Designing a nanobody against a PTS sugar transporter subunit IIA

A histidine, set in a strand between a proline and a phenylalanine, is a landmark of our target, PTS sugar transporter subunit IIA from Marinilactibacillus. The binder is a nanobody, numbered sequentially rather than by an antibody scheme. Every structure and binding outcome here is an in silico prediction, not a measurement.

Target: MSDKTFKALLDVELKNRADLIKVLSTYLDLEIQENLDRLLRDREEHGSIEIAEEIILPHFESKMTESQVIIIRPNHKIKWSEKIKEVKLIIVIFLKKNETDTIKRQISQYTRKLADENYLEYLMKTETVDFNN

Starting nanobody: QVQLVESGGGLVQAGGSLRLSCAASGYTFDDLDFGWYRQAPGKERELVAGIISIGGITYYADSVKGRFTISRDNAKNTVYLQMNSLKPEDTAVYYCAAYTNDEDGSTYWGQGTQVTVSS

Computed backbone of the complex, before any changes:
Amino acid sequence: MSDKTFKALLDVELKNRADLIKVLSTYLDLEIQENLDRLLRDREEHGSIEIAEEIILPHFESKMTESQVIIIRPNHKIKWSEKIKEVKLIIVIFLKKNETDTIKRQISQYTRKLADENYLEYLMKTETVDFNN
Amino acid sequence: QVQLVESGGGLVQAGGSLRLSCAASGYTFDDLDFGWYRQAPGKERELVAGIISIGGITYYADSVKGRFTISRDNAKNTVYLQMNSLKPEDTAVYYCAAYTNDEDGSTYWGQGTQVTVSS
Repeated sequence: MSDKTFKALLDVELKNRADLIKVLSTYLDLEIQENLDRLLRDREEHGSIEIAEEIILPHFESKMTESQVIIIRPNHKIKWSEKIKEVKLIIVIFLKKNETDTIKRQISQYTRKLADENYLEYLMKTETVDFNN
Repeated sequence: QVQLVESGGGLVQAGGSLRLSCAASGYTFDDLDFGWYRQAPGKERELVAGIISIGGITYYADSVKGRFTISRDNAKNTVYLQMNSLKPEDTAVYYCAAYTNDEDGSTYWGQGTQVTVSS
């Protein structure tokens, strides 16, 4: 499993959505950085990204150097939108266009865990995330 | 151009079950996220359940958790909503939605299917 693809940012200081956008932009190619806020707004308007109470899964596929799976747990809940007023956990999946089947399988195998409420509770409490487990 | 056709709605007594189907065409089915939404008279459309293309993650509104199950059958290009233990407050028009996750992402809606749960 590539350390460049999976990462966790636990107990980070974020005030709001804009701070989160800045942090996520550091992991993305310049073209995506400049469009990230718009892409996420468009995605939110056209379909739910909330997979559990106060837990969101922003995701899209685009041209990029590396697919990204990022677990972000801010130290305080942040306001996201009119519909999602507080968020305690953000799980990002940015998929590289034409990504290899090996990497897609690794991402899919990990994300299946997110359907398990016990795993989401683990993510809220853990000091480190083990992406291989 | 994604096209969605819902079916399986109808009248059922409280405590009963229904299975809704949503046949999708016009796009690579495996790459779509899907959701079931519902709209009761005088209310805004609300999410009921969703299923994500990557990993097949499912998620549910609190009001239906444990009673409804969303699933997808990639061989049949169809998404299902199994609705058990139906309550009168589940009465609504149910809509299938699909959306692409690329840079030009769009949301597509079916025409809806009526579900009526009687006491």

Problem: The starting design has no reliable pose, so its residues have no assignable contacts. What does Y99F do in CDR3?

Solution: Predicted binding is essentially unchanged. Removing the hydroxyl leaves the pose unresolved, and the start remains the best design so far.

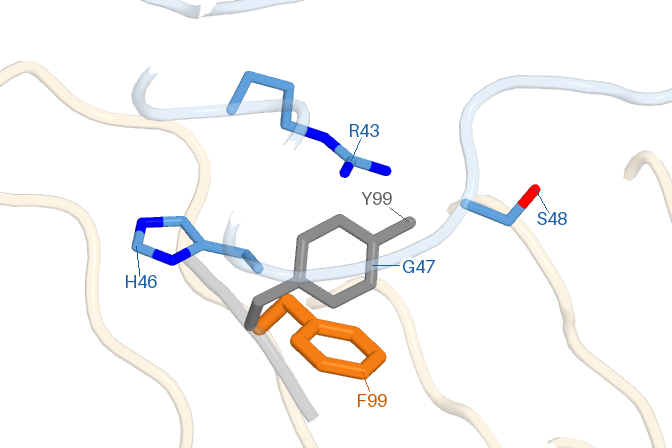
Y99F near target Arg43, His46 and Gly47, with the old side chain gray, the new one orange and the target's residues blue. In every panel, a dashed line is a polar contact in that particular model; some don't hold up in repeat predictions, and the text doesn't count them.

Problem: How does I57W, in CDR2 of the starting design, fare?

Solution: It underperforms in silico. The bulky tryptophan brings no dependable pose, so contacts cannot say why.

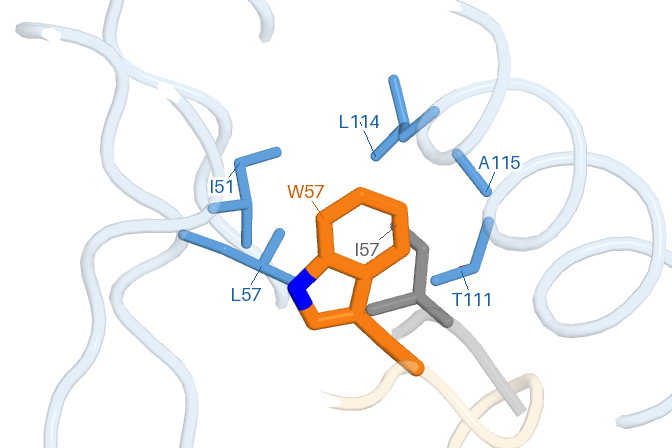
I57W near target Ile51, Leu57 and Leu114.

Problem: What happens with Y99D/N101T, both in CDR3?

Solution: The pair is predicted to bind more weakly. The pose stays uncertain, and neither substitution can be blamed alone.

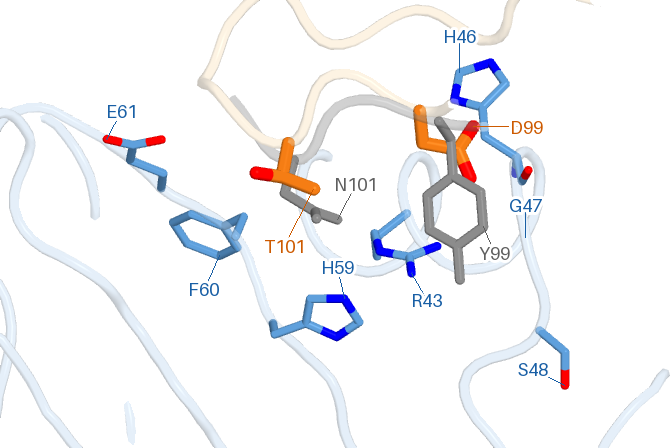
Y99D/N101T near target Arg43, His46, His59 and Glu61.

Problem: What about Y99E by itself?

Solution: This design is disfavored by the calculation and still has no settled pose. Both designs with an acid here fall behind, hinting that the position prefers a ring to a negative charge.

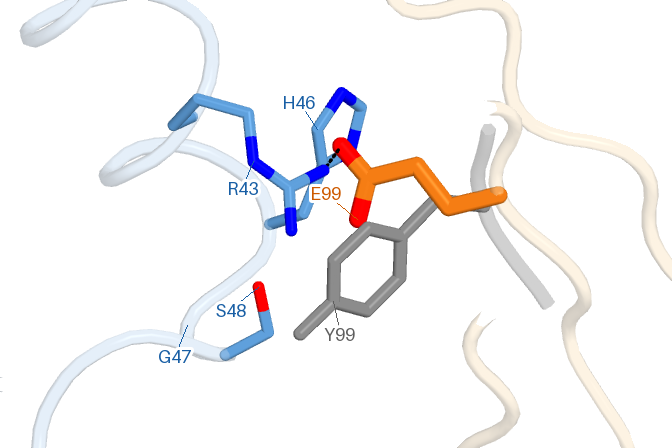
Y99E near target Arg43, His46 and Gly47.

Problem: What follows when I57G removes a CDR2 side chain?

Solution: The substitution is expected to reduce affinity. There is again no trustworthy pose to explain it, and the start stays ahead.

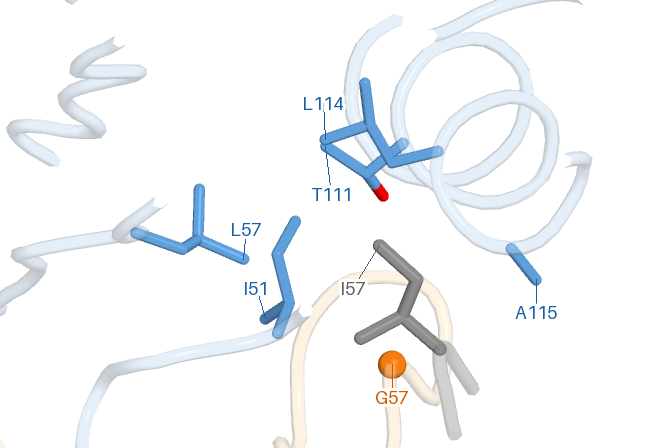
I57G near target Ile51, Leu57 and Leu114.

Problem: How does G55Y/G105P fare, replacing one glycine in CDR2 and another in CDR3?

Solution: It is predicted to bind far more tightly and becomes the best design so far, now with a defined pose. Tyr55 packs against target Ile93, Ile107 and Thr111, with backbone hydrogen bonds to Thr111 and Arg112. Pro105 rests on target Asp42 and His46, with a backbone hydrogen bond to the latter. The tyrosine plausibly covers a hydrophobic patch while the proline stiffens its loop, but this design cannot divide the credit.

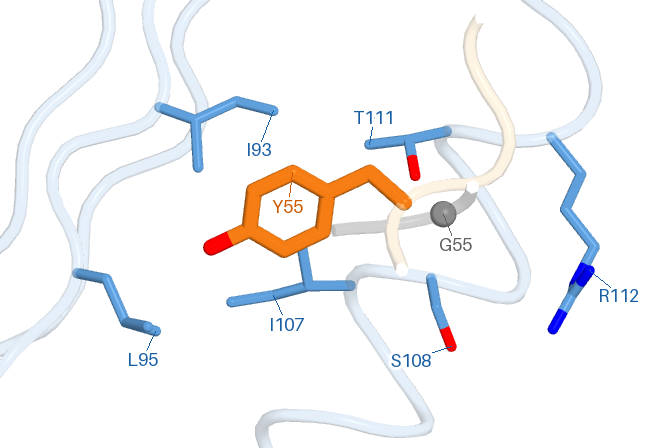
G55Y near target Ile93, Ile107, Thr111 and Arg112.

Problem: Binder Asp33, in CDR1, forms a salt bridge with target Arg43 and both packs against and hydrogen-bonds to target His59. Binder Ser106, in CDR3, only grazes His46. What does D33G/S106D do?

Solution: The calculation strongly disfavors it. Gly33 keeps no steady contact, while Asp106 still just brushes His46. Binder Ile52 also loses target Leu57, and Tyr55 its bond to Arg112. Losing the aspartate's polar pairings is the likelier cause, though the substitutions are not tested separately.

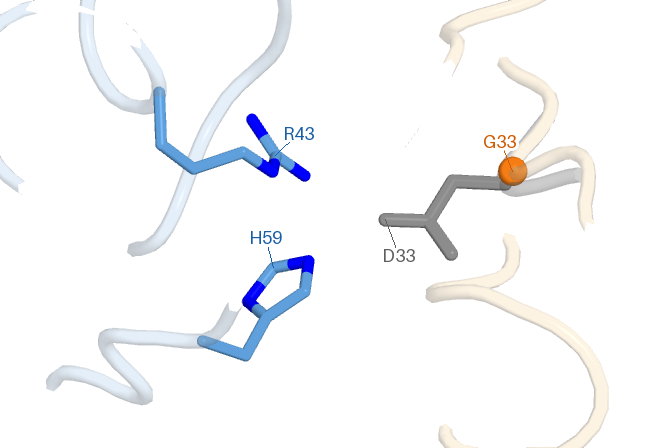
D33G near target Arg43 and His59.

Problem: Binder Ile57 lies against target Ile51, Leu57, Thr111 and Leu114. How does its isomer do, in I57L?

Solution: Predicted binding is weaker. The leucine keeps Ile51 and Leu114 and reaches Ala115, but leaves target Leu57 and Thr111. The Tyr55 bond to Arg112 goes too, as does binder Tyr59's contact with target Ser48. Shape seems to matter here, since leucine branches farther from the backbone.

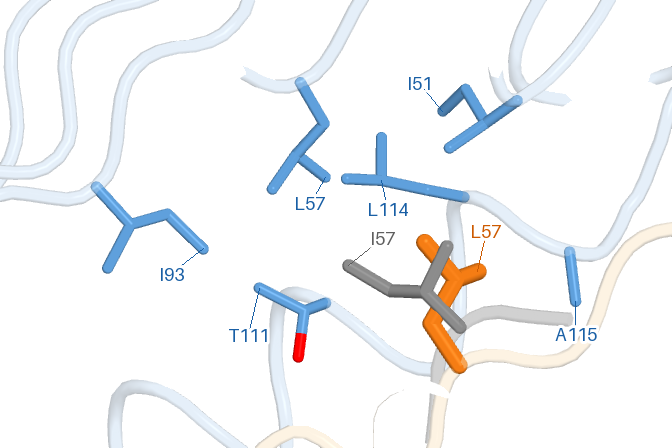
I57L near target Ile51, Leu57, Thr111, Leu114 and Ala115.

Problem: Binder Tyr55 covers target Ile93, Ile107 and Thr111. What is the effect of Y55S?

Solution: It is expected to reduce affinity sharply, and the defined pose disappears. Serine offers a backbone and a hydroxyl too, so the large ring is probably what anchors this loop. Tyr55 stays.

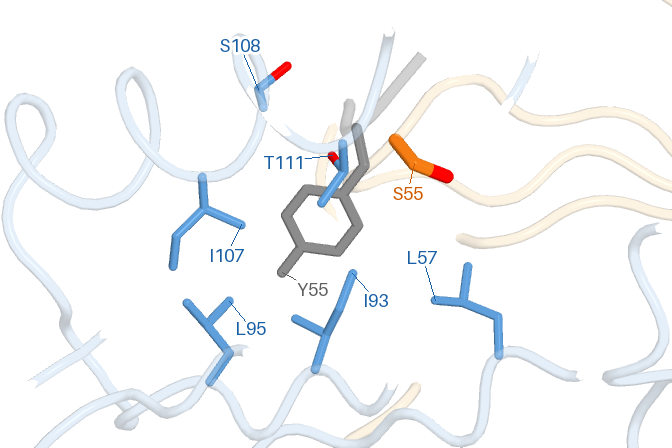
Y55S near target Ile93, Ile107 and Thr111.

Problem: In the best design so far, binder Tyr99 sits against target His46 and Gly47. What does Y99F do in this setting?

Solution: It outperforms in silico and is carried forward. Phe99 touches the same two residues, so the contacts do not explain the gain, though it may spare the cost of burying a hydroxyl. A substitution that made no difference at the start can evidently count once there is a pose.

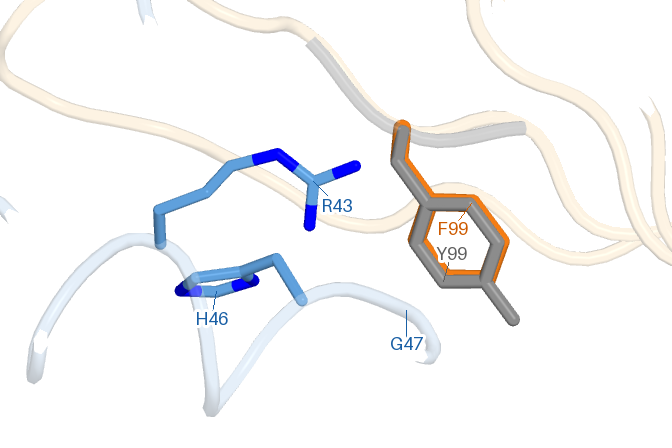
Y99F near target Arg43, His46 and Gly47.

Problem: Binder Ile57 meets target Ile51, Leu57, Thr111 and Leu114, while binder Tyr59, also in CDR2, meets Ser48 and Ile51. How does I57D/Y59S fare?

Solution: It is predicted to bind far more weakly, and no reliable pose survives. Placing a charge among hydrophobic residues and removing a neighboring ring could each be costly, and their effects cannot be separated.

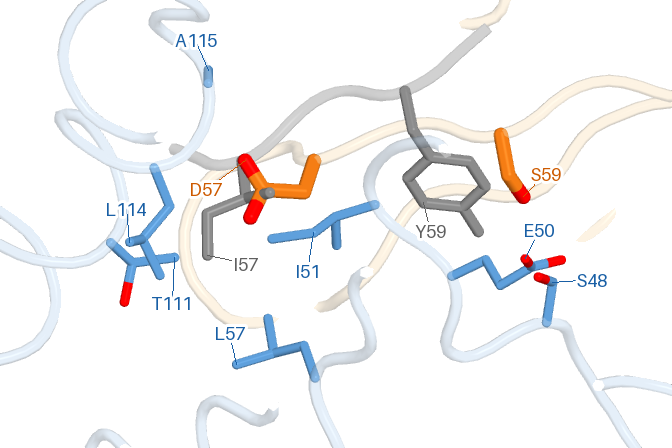
I57D/Y59S near target Ser48, Ile51, Leu57 and Leu114.

Problem: What happens when I57V shortens that same binder isoleucine by one carbon?

Solution: The calculation favors it, making it the best design so far. Val57 keeps all the isoleucine's partners, and binder Asn101, in CDR3, gains a hydrogen bond to target His59. A compact side chain branched close to the backbone seems to fit best, consistent with the poorer showing of tryptophan, glycine, leucine and aspartate.

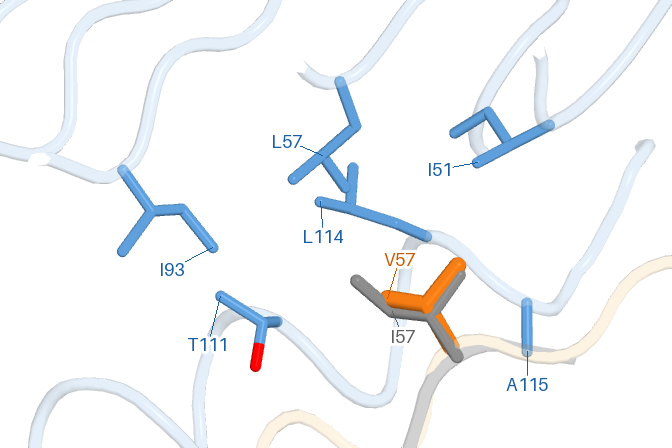
I57V near target Ile51, Leu57, Thr111 and Leu114.

Problem: Binder Ile54, in CDR2, touches target Lys104. Binder Glu103, in CDR3, packs against target Leu39 and Ser62 and hydrogen-bonds to the latter. What does I54F/E103S do?

Solution: The pair is expected to enhance affinity, and both substitutions are kept. Phe54 spans target Leu95, Lys104 and Ser108, while Ser103 retains the Ser62 bond without the packing. The ring's wider reach may be responsible, but this design alone cannot show that.

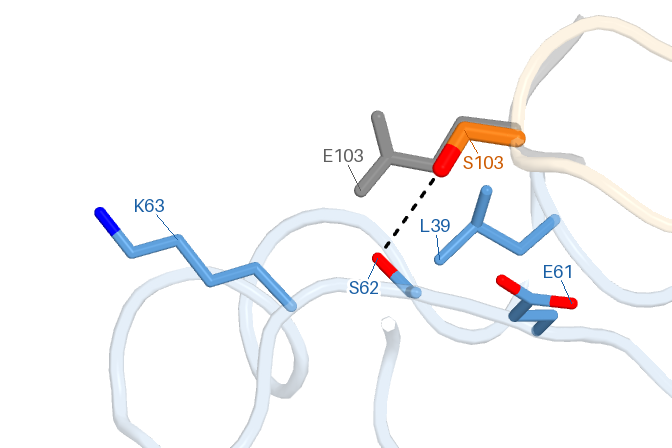
E103S near target Leu39, Glu61 and Ser62.

Problem: Binder Phe54 contacts target Leu95, Lys104 and Ser108. What happens with F54I, leaving Ser103 in place?

Solution: This design underperforms in silico by a wide margin. Ile54 reaches only Lys104, and binder Asp33 stops packing against target His59, although Tyr55 gains contact with Thr111. This isolates the phenylalanine as important in this background, probably because its ring covers surface that isoleucine cannot.

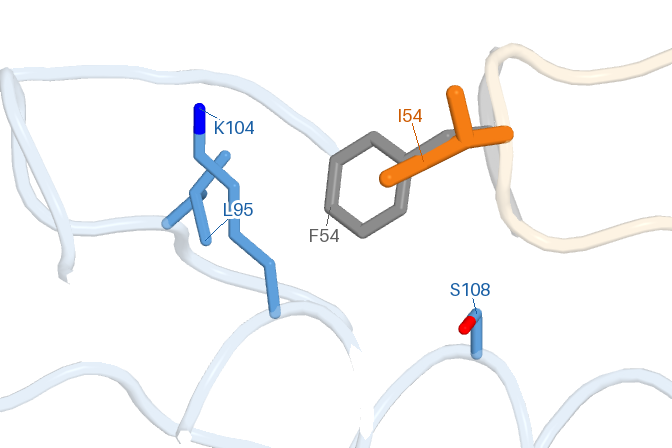
F54I near target Leu95, Lys104 and Ser108.

Problem: Binder Phe54 has those same partners, and Phe99 lies on target His46 and Gly47. How does F54I/F99Y fare?

Solution: Predicted binding is far weaker. Ile54 again touches only Lys104, Tyr99 keeps His46 and Gly47, and Asp33 loses its packing on target His59. Binder Ile52 gains target Leu57, and binder Thr107 bonds to the His46 backbone, without making up the loss. F54I alone causes a large drop, so the share of F99Y is unclear.

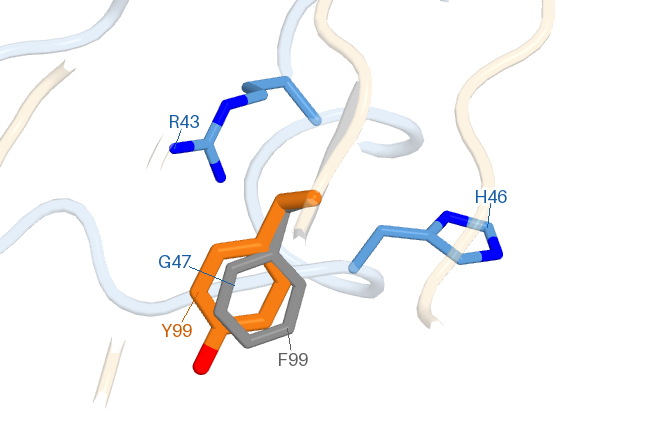
F99Y near target Arg43, His46 and Gly47.

The best design overall carries I54F/G55Y/I57V/Y99F/E103S/G105P. It has a confidently modelled interface and is predicted to bind far more tightly than the start.

Final nanobody: QVQLVESGGGLVQAGGSLRLSCAASGYTFDDLDFGWYRQAPGKERELVAGIISFYGVTYYADSVKGRFTISRDNAKNTVYLQMNSLKPEDTAVYYCAAFTNDSDPSTYWGQGTQVTVSS

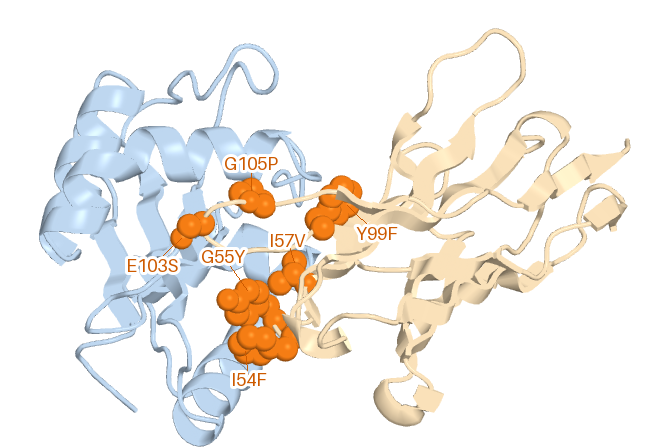
The final complex, with the target pale blue, the binder pale orange and the side chains that differ from the start as orange spheres.

For this target, the predictions favor a hydrophobic CDR2. They call for aromatic rings at binder position 54, over target Leu95, Lys104 and Ser108, and at 55, over Ile93 and Ile107. Position 57 does best with valine, among target Ile51, Leu57, Thr111 and Leu114, with binder Tyr59 alongside. On the target's His46 loop, phenylalanine is preferred at binder position 99, and Pro105 packs there too, though it is never tested alone.

The modelled polar contacts center on target Arg43 and His59, both engaged by binder Asp33 and Asn101. Binder Ser103 bonds to target Ser62, Thr107 bonds to His46, and framework Lys65 pairs with Glu117. The calculations argue against shrinking the rings at 54 and 55, against bulk, leucine or glycine at 57, and against an acid at 99. On the less direct evidence of paired substitutions, they also discourage charging position 57 or giving up Asp33.